# Side-chain changes in a minibinder against SecB

The target is preprotein translocase subunit SecB from Lactobacillaceae. Its binding site combines an exposed strand with neighboring loops and helices.

Target sequence: MAVLEFKSYSVNELSYKKNPLYQENSQNISIDPKVEVKNTLKQEKIIVTVNVHIGSQSDKQTPFMVTASISGEFIYHENEDHNQIGVDTLIKKNAVAILYPYVRSLVSNITTASNQFPALILPTINVTQVLDENGKSQEVAD

Starting binder, 80 residues: RHHRRIRPRRIRIRNAGPSGEPVEAELELLGENKVRLRFTREVPPEFESADIEIEIEEPSDNTLRIDFNIILTRRPASSQ

The predicted pose of the binder on its target:
């Protein structure tokens, strides 16, 4: 039995809007994904919602705007948390890892269906590891 | 004399490549929870680079935010 048990997910919103101000031959293309993960705990039942907003309809360097929102239902089994990791840490690490591929797939599918730009594939970067390397950057005497 | 200066580092970011091979990037530290990655390999062929800024915030105990800023730079168009 997993410490954080994934039960199901559902899509709350998925939308694509072309940016009418986009200039196709811009030197730079700007894509600004903003990801927000929220959780609600009710006894042992946890609802984790991943909201993604990408792009705009006002930036001439941005080809489109995409909104995606999904919610996942999880059960936290405290008796299986032998290392006492805690539910907040498990959400930020494990629930996101479970839900992020679904959001990534939705964004890829809707941008592909638009047939205006190559599919947008959200990065599969472990941002915590990248920021941990920031903490390890120290001056080094040569 | 470089011992007091923080420089961008080359790192390898794990990617969803065919064999899980990492993608090289230059890492620049912009703050405690903010970094910049620059890719010049594994970008779509019409682009010479991708710059990704990543910022992580935890505005409350139950909220995590990750902001990406992605700039894809086109290769210069050839004149005739």
């Amino acid at each position: 039995m997993a410490v954080l048990e994934f039960k199901s997910y559902s899509v709350n919103e998925l939308s694509y809007k072309k940016n009418p101000l986009y200039q196709e031959n811009s030197q730079n293309i700007s894509i600004d994904p903003k990801v927000e993960v929220k959780n609600t705990l009710k006894q042992e039942k946890i609802i984790v919602t991943v909201n993604v907003h990408i792009g705009s309809q006002s930036d001439k360097q941005t080809p489109f705007m995409v909104t995606a929102s999904i919610s996942g239902e999880f059960i936290y089994h405290e008796n299986e948390d032998h290392n006492q990791i805690g539910v907040d840490t498990l959400i930020k690490k494990n629930a996101v890892a479970i839900l992020y591929p679904y959001v990534r797939s939705l964004v890829s599918n809707i941008t592909t269906a638009s047939n205006q730009f190559p599919a947008l594939i959200l990065p599969t970067i472990n941002v915590t590891q990248v920021l941990d390397e920031n903490g390890k950057s120290q001056e080094v005497a040569d | 004399r470089h011992h007091r200066r923080i420089r961008p580092r080359r790192i390898r970011i794990r990617n969803a490549g065919p064999s899980g091979e990492p993608v090289e990037a230059e890492l620049e530290l912009l703050g405690e929870n903010k970094v910049r990655l620059r890719f010049t390999r594994e970008v779509p062929p019409e682009f010479e680079s991708a710059d990704i800024e990543i910022e992580i915030e935890e505005p409350s105990d139950n909220t995590l935010r990750i902001d990406f800023n992605i700039i894809l730079t086109r290769r210069p168009a050839s004149s005739q």

At the start, the binder's fifth strand pairs with the backbone of SecB Ile29 to Val37, flanked by binder residues Asn62 and Arg74. Other binder strands rest against the target helix bearing Val127, Val130 and Asn134. All structures and outcomes here come from prediction, not from measurement. Below, residues belong to the binder unless attributed to SecB or the target.

## 1. Leu29Gln

Once Leu29Gln is introduced, the predicted interaction with SecB remains essentially unaltered. Leucine, on the second strand, lies against target Asn134, and glutamine does the same. This contact with a polar helix residue apparently does not require a hydrophobic side chain. The starting design is retained.

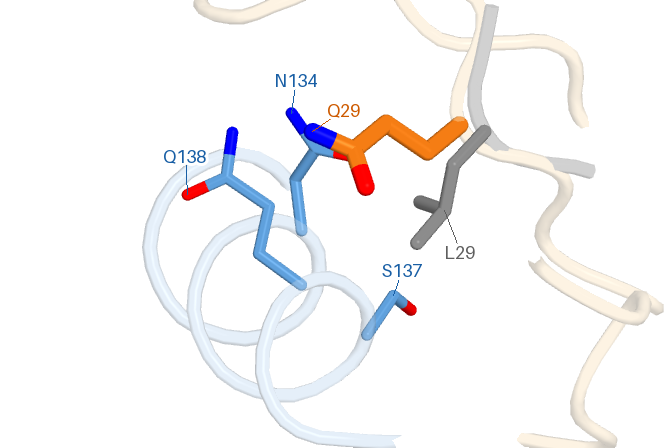
Leu29Gln beside SecB Asn134, Ser137 and Gln138, with the old side chain gray, the new one orange and target residues blue. In every panel, a dashed line is a polar contact in that particular model; the text follows the consensus of the predictions, so the two can differ.

## 2. Pro18Tyr

Pro18Tyr, in the loop after the first strand, is predicted to favor binding strongly. Proline has no consistent contact with SecB, whereas tyrosine reaches target Ile121. Nearby, Arg9 and the Arg12 backbone gain hydrogen bonds to target Ser137 and Gln129, respectively, although some packing on target Val127 and Leu131 disappears.

The aromatic ring probably adds useful hydrophobic contact, and removing proline may also let the loop settle differently. Tyr18 is carried forward.

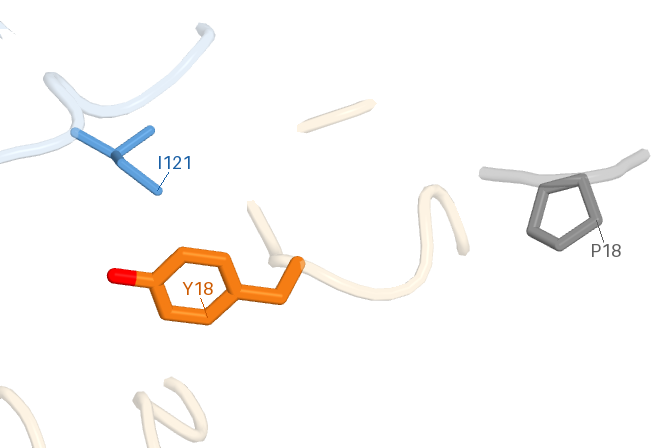
Pro18Tyr beside SecB Ile121, with the old binder superimposed on the new pose.

## 3. Asn62Phe

According to the prediction, the Asn62Phe mutant binds far worse than the best design so far. Asn62, just before the fifth strand, hydrogen-bonds to the backbone of target Asn39 through its own backbone and its side chain. With phenylalanine, the binder cannot be placed reliably on SecB. A phenyl ring cannot reproduce the amide's bond, which may secure this end of the strand pairing. The mutation is dropped.

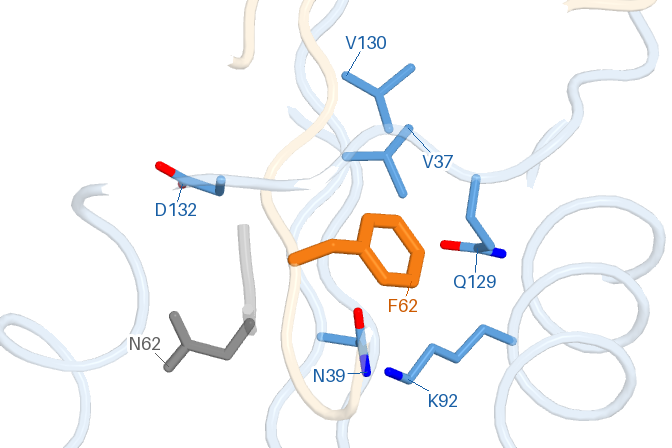
Asn62Phe, drawn with SecB residues including Val37, Asn39 and Lys92.

## 4. Asn62Arg + Asp67Thr

In the computed model, Asn62Arg + Asp67Thr appears to compromise binding severely. Beforehand, Asn62 bonds to target Asn39, while Asp67 on the fifth strand only grazes target Pro33, Lys34 and Val35. The mutant has no dependable bound arrangement and is discarded. Loss of the short amide is a plausible cause, but a contribution from Thr67 cannot be excluded.

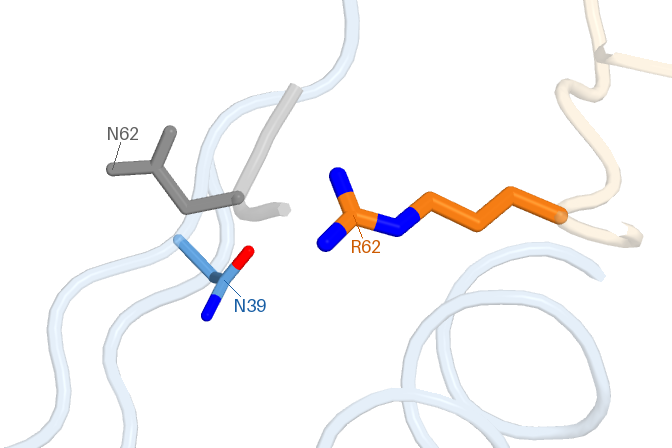
Asn62Arg beside SecB Asn39, with the mutant superimposed on the earlier design's pose.

## 5. Asn62Gln + Arg74Met

Predicted affinity after Asn62Gln + Arg74Met stands far below that of the best design so far. These positions bracket the fifth strand: Asn62 bonds to target Asn39, and Arg74 to target Tyr22 and the backbone of target Ser26 and Gln27. The mutant's placement is too uncertain to assign contacts.

Glutamine extends the amide by a carbon, and methionine lacks arginine's hydrogen-bond donors, so both ends of the strand may loosen. Neither mutation is kept.

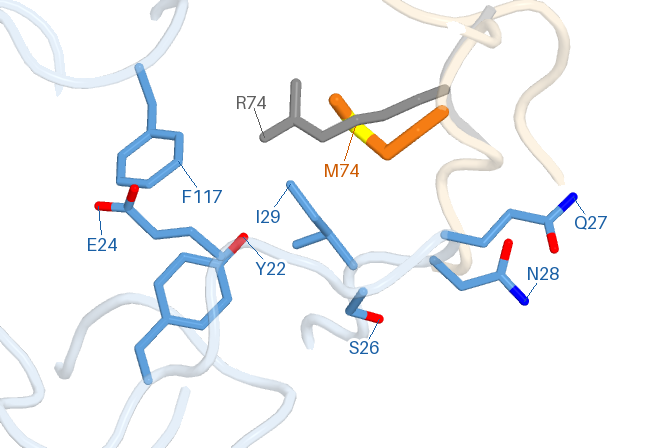
Arg74Met, drawn with SecB residues including Tyr22, Ser26, Gln27 and Ile29.

## 6. Leu29Pro + Asn62Thr

With Leu29Pro + Asn62Thr, modelled binding comes out much weaker than for the best design so far. Thr62 preserves the backbone pairing with target Asn39 but lacks asparagine's side-chain bond. Leu29 rests on target Asn134 and Ser137, whereas proline only brushes the former. Proline also has no backbone NH and could distort the second strand. Either change may be responsible, and both are rejected.

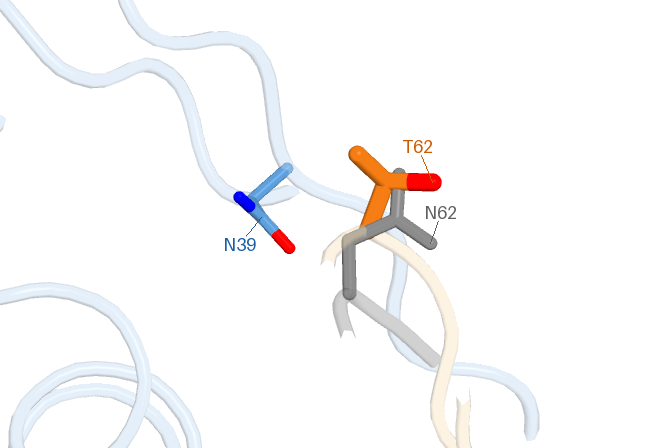
Asn62Thr beside SecB Asn39.

## 7. Phe68Met

Once Phe68Met is introduced, the computed interaction weakens. Phe68, midway along the fifth strand, sits against target Pro33, Val35 and Pro123, linking the target's strand to its loop. Methionine keeps the backbone pairing and the proline contacts but exchanges target Val35 for Ile125. A flexible chain probably fills this hydrophobic space less well than a flat ring. Phe68 stays.

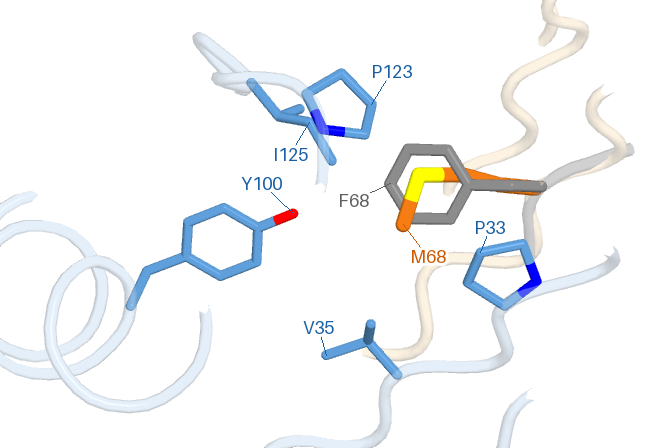
Phe68Met among SecB Pro33, Val35, Tyr100, Pro123 and Ile125.

## 8. Arg65Phe

Arg65Phe, within the fifth strand, is expected to disfavor binding strongly. Arginine lies along target Glu36 and forms a salt bridge with it. Phenylalanine still touches the glutamate but offers no countercharge, which suggests that packing alone is insufficient beside this acidic residue. Arg65 is retained.

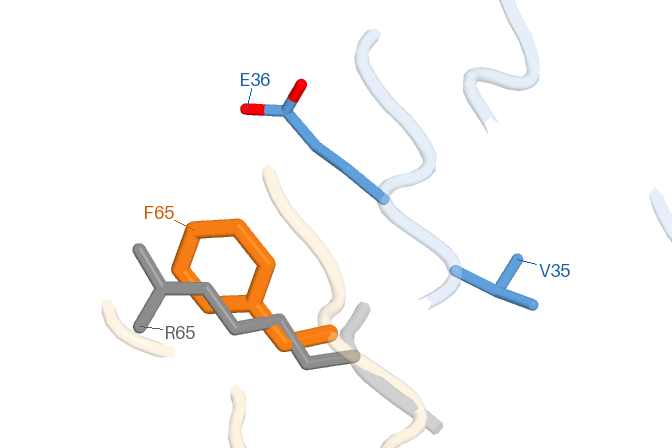
Arg65Phe beside SecB Val35 and Glu36.

## 9. Phe47Leu

The Phe47Leu mutant is predicted to bind worse than the best design so far. From its loop, Phe47 contacts target Ile29, Phe117 and Pro118, while leucine makes no lasting contact. Although still hydrophobic, the smaller side chain seems to lack the reach or flat surface that this patch calls for. The mutation is set aside.

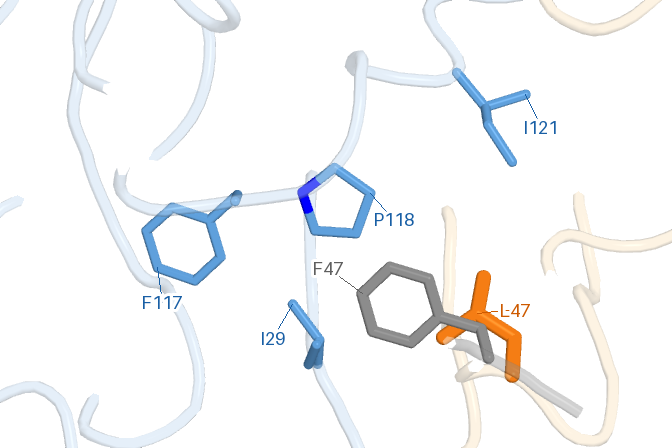
Phe47Leu with SecB Ile29, Phe117, Pro118 and Ile121.

## 10. Ile13Asn

In the model, Ile13Asn appears to compromise binding. Ile13, on the first strand, meets target Ile125, and asparagine does not engage the target consistently. A polar amide is probably a poor partner for this aliphatic surface. Ile13 remains.

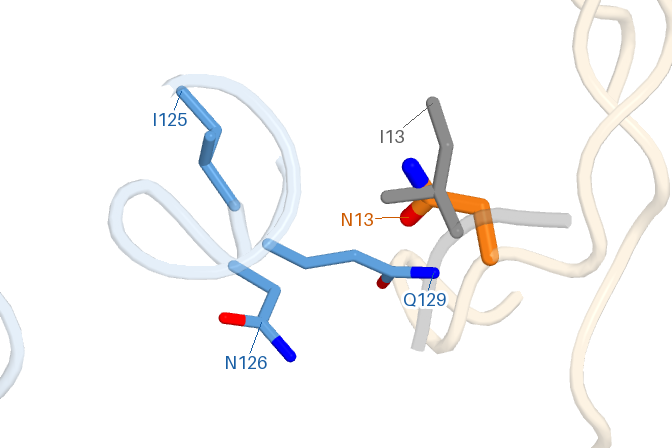
Ile13Asn with SecB Ile125, Asn126 and Gln129.

## 11. Phe68Val

Computed affinity after Phe68Val falls far below that of the best design so far. Phenylalanine spans target Pro33, Val35 and Pro123, but the valine mutant yields no trustworthy complex and is discarded. Valine is shorter than methionine, which carries a milder predicted penalty, so reach across this space probably matters.

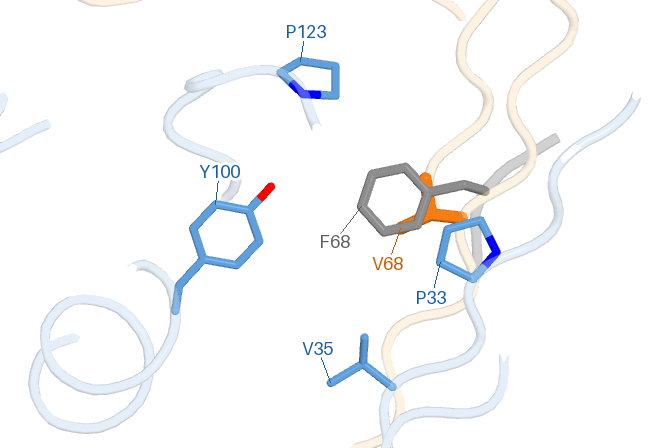
Phe68Val with SecB Pro33, Val35, Tyr100 and Pro123.

## 12. Arg41Glu + Phe68Tyr

With Arg41Glu + Phe68Tyr, predicted binding is much weaker than for the best design so far. Arg41, on the third strand, bonds to the backbone of target Ile121 and touches target Pro123, and glutamate loses these contacts. Tyr68 preserves phenylalanine's contacts and adds a hydrogen bond to target Tyr100.

Losing arginine may outweigh that bond, or the hydroxyl may be costly to bury. The pair does not distinguish these explanations and is not kept.

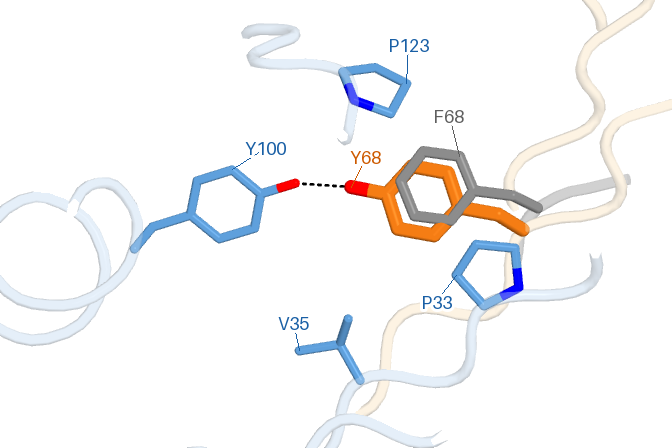
Phe68Tyr among SecB Pro33, Val35, Tyr100 and Pro123.

## 13. Glu46Tyr + Arg74Lys

Once Glu46Tyr + Arg74Lys is introduced, the modelled interaction strengthens. Loop residue 46 rests on target Pro118 before and after, but an aromatic ring may suit proline better than a carboxylate does. Lys74 retains arginine's charge and contacts, adding a bond to the backbone of target Glu24 and packing against target Ser26.

Elsewhere, the backbones of Arg14 and Asn15 gain bonds to target Asn126. Neither mutation can be credited alone, and both join Tyr18 in the best design so far.

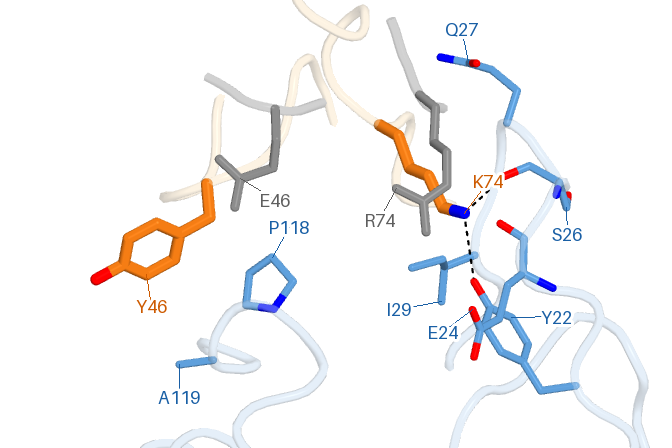
Arg74Lys and Glu46Tyr with SecB residues including Tyr22, Glu24, Ser26, Gln27 and Pro118.

## 14. Tyr18Phe + Leu64Trp

Tyr18Phe + Leu64Trp is predicted to disfavor binding strongly. Tyr18 now bonds to the backbone of target Ile121 and lies across target Ile121, Leu122 and Pro123, whereas phenylalanine scarcely reaches this loop. On the fifth strand, Trp64 keeps leucine's contacts with target Val37 and Lys92 and adds target Val96.

The tyrosine hydroxyl may hold its ring in place, although tryptophan's bulk could also disturb the fit. Both mutations are dropped.

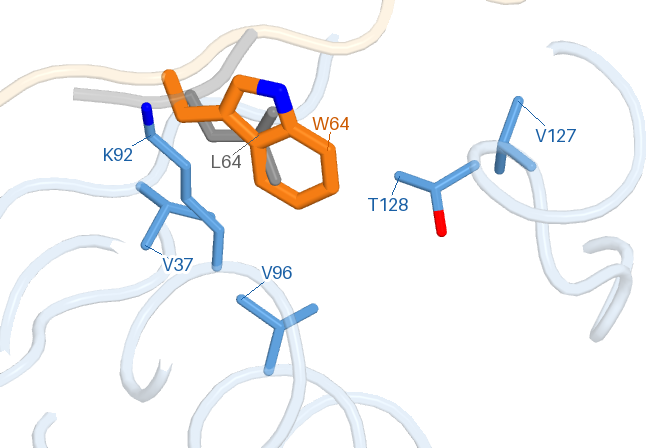
Leu64Trp with SecB residues including Val37, Lys92 and Val96.

## 15. Asn15Asp + Asn62Leu

According to the prediction, the Asn15Asp + Asn62Leu mutant binds worse than the best design so far. Loop residue Asn15 bonds through its backbone to target Thr124 and Asn126, while aspartate has no stable contact. Leu62 gives up the bonds to target Asn39, and its backbone bonds to target Lys92 instead. The binder also shifts on SecB, so individual losses may reflect that movement as much as local chemistry. The mutant is rejected.

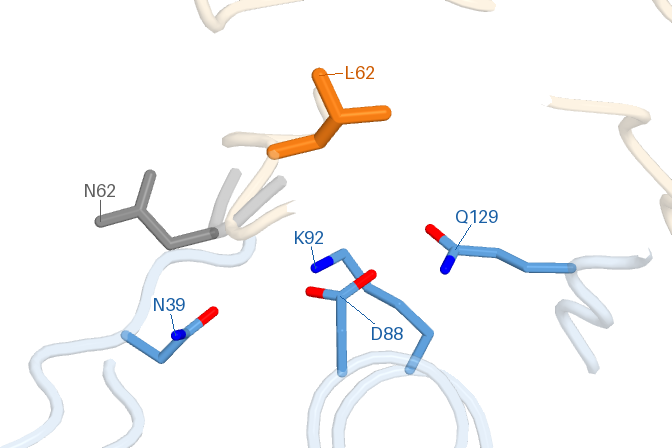
Asn62Leu with SecB Asn39, Asp88, Lys92 and Gln129.

## 16. Glu32Tyr + Asp67Glu

By the computation, Glu32Tyr + Asp67Glu appears to compromise binding severely. The backbone of loop residue Glu32 bonds to target Asn134, a contact absent with tyrosine. Residue 67 stays marginal to the interface with either acid. Some contacts of residues 13 to 15 with target Asn126 and Gln129 also disappear. The local changes do not readily explain so large a drop. Neither mutation is adopted.

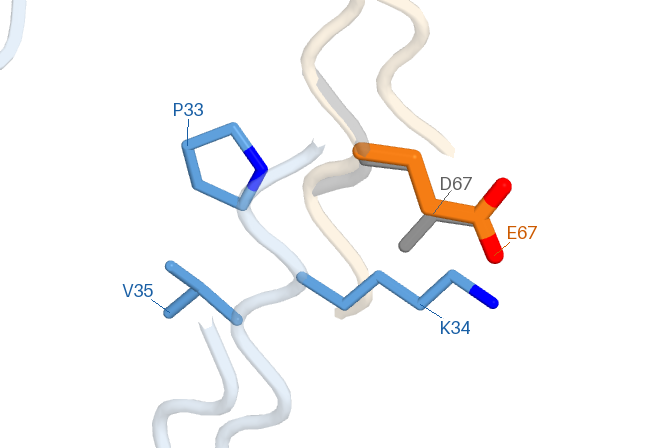
Asp67Glu beside SecB Pro33, Lys34 and Val35.

## 17. Asp61Thr + Ile66Val

Expected affinity after Asp61Thr + Ile66Val stands far below that of the best design so far. Threonine removes a negative loop charge near target Asp88, which should ease repulsion, but the backbone bond from residue 61 to target Lys92 is lost. The smaller Val66 preserves strand pairing with target Val35.

Farther away, Arg14, Asn15 and Gly17 lose bonds to the target loop. The cause cannot be assigned to either mutation, and both are discarded.

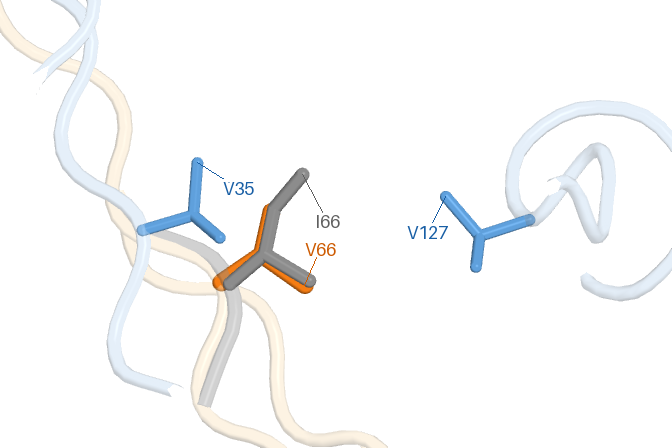
Ile66Val with SecB Val35 and Val127.

## 18. Ile70Val

With Ile70Val, computed binding comes out much weaker than for the best design so far. Both residues pair with the backbone of target Ile31. Isoleucine also reaches target Pro33 and Pro123, whereas valine rests on target Ile31 instead, and some bonds from Arg14 and Asn15 are lost. Isoleucine's extra carbon seems to help the fifth strand engage the target's strand and loop together. Ile70 is retained.

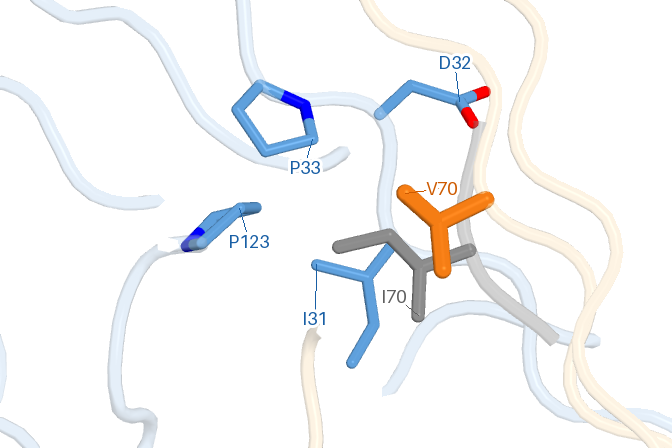
Ile70Val with SecB Ile31, Asp32, Pro33 and Pro123.

## The resulting design

The overall best design carries Pro18Tyr + Glu46Tyr + Arg74Lys. It is predicted to bind far better than the starting design, with a confidently modelled interface.

Final sequence: RHHRRIRPRRIRIRNAGYSGEPVEAELELLGENKVRLRFTREVPPYFESADIEIEIEEPSDNTLRIDFNIILTKRPASSQ

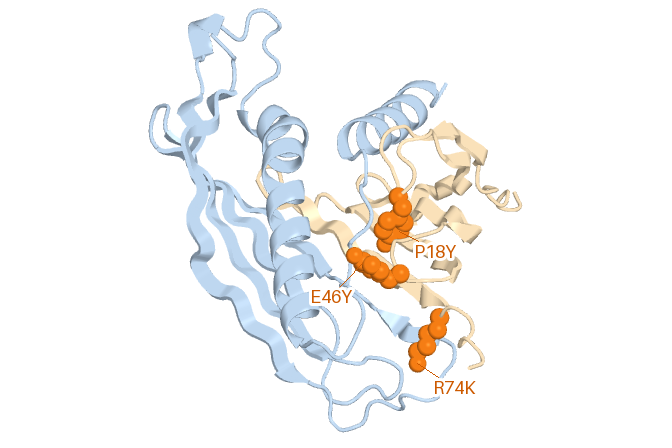
The whole final complex, with SecB pale blue, the binder pale orange and the side chains that differ from the start as orange spheres.

## What SecB wants from a binder

The predictions favor a binder strand paired with SecB Ile29 to Val37, with hydrogen bonding at each end. Asn62 suits one end: every mutant replacing it fares worse, although only phenylalanine is tested alone. Lysine or arginine at position 74 supplies donors at the other. Between them, Arg65 provides a positive charge opposite target Glu36, while Phe68 and Ile70 are large enough to bridge target Pro33 and Pro123.

Around the target loop from Pro118 to Ile125, the models favor aromatic Tyr18 and Phe47 and aliphatic Ile13. Tyr46 is favored in combination with Lys74, and Arg41 is worth retaining, though that evidence also comes from a double mutant. Position 29 tolerates either leucine or glutamine.

The predictions argue against shrinking the side chains at positions 47, 68 and 70, making position 13 polar, removing the charge at position 65, or replacing Asn62. Even substitutions that stay hydrophobic lower predicted binding when they no longer reach the same target surfaces.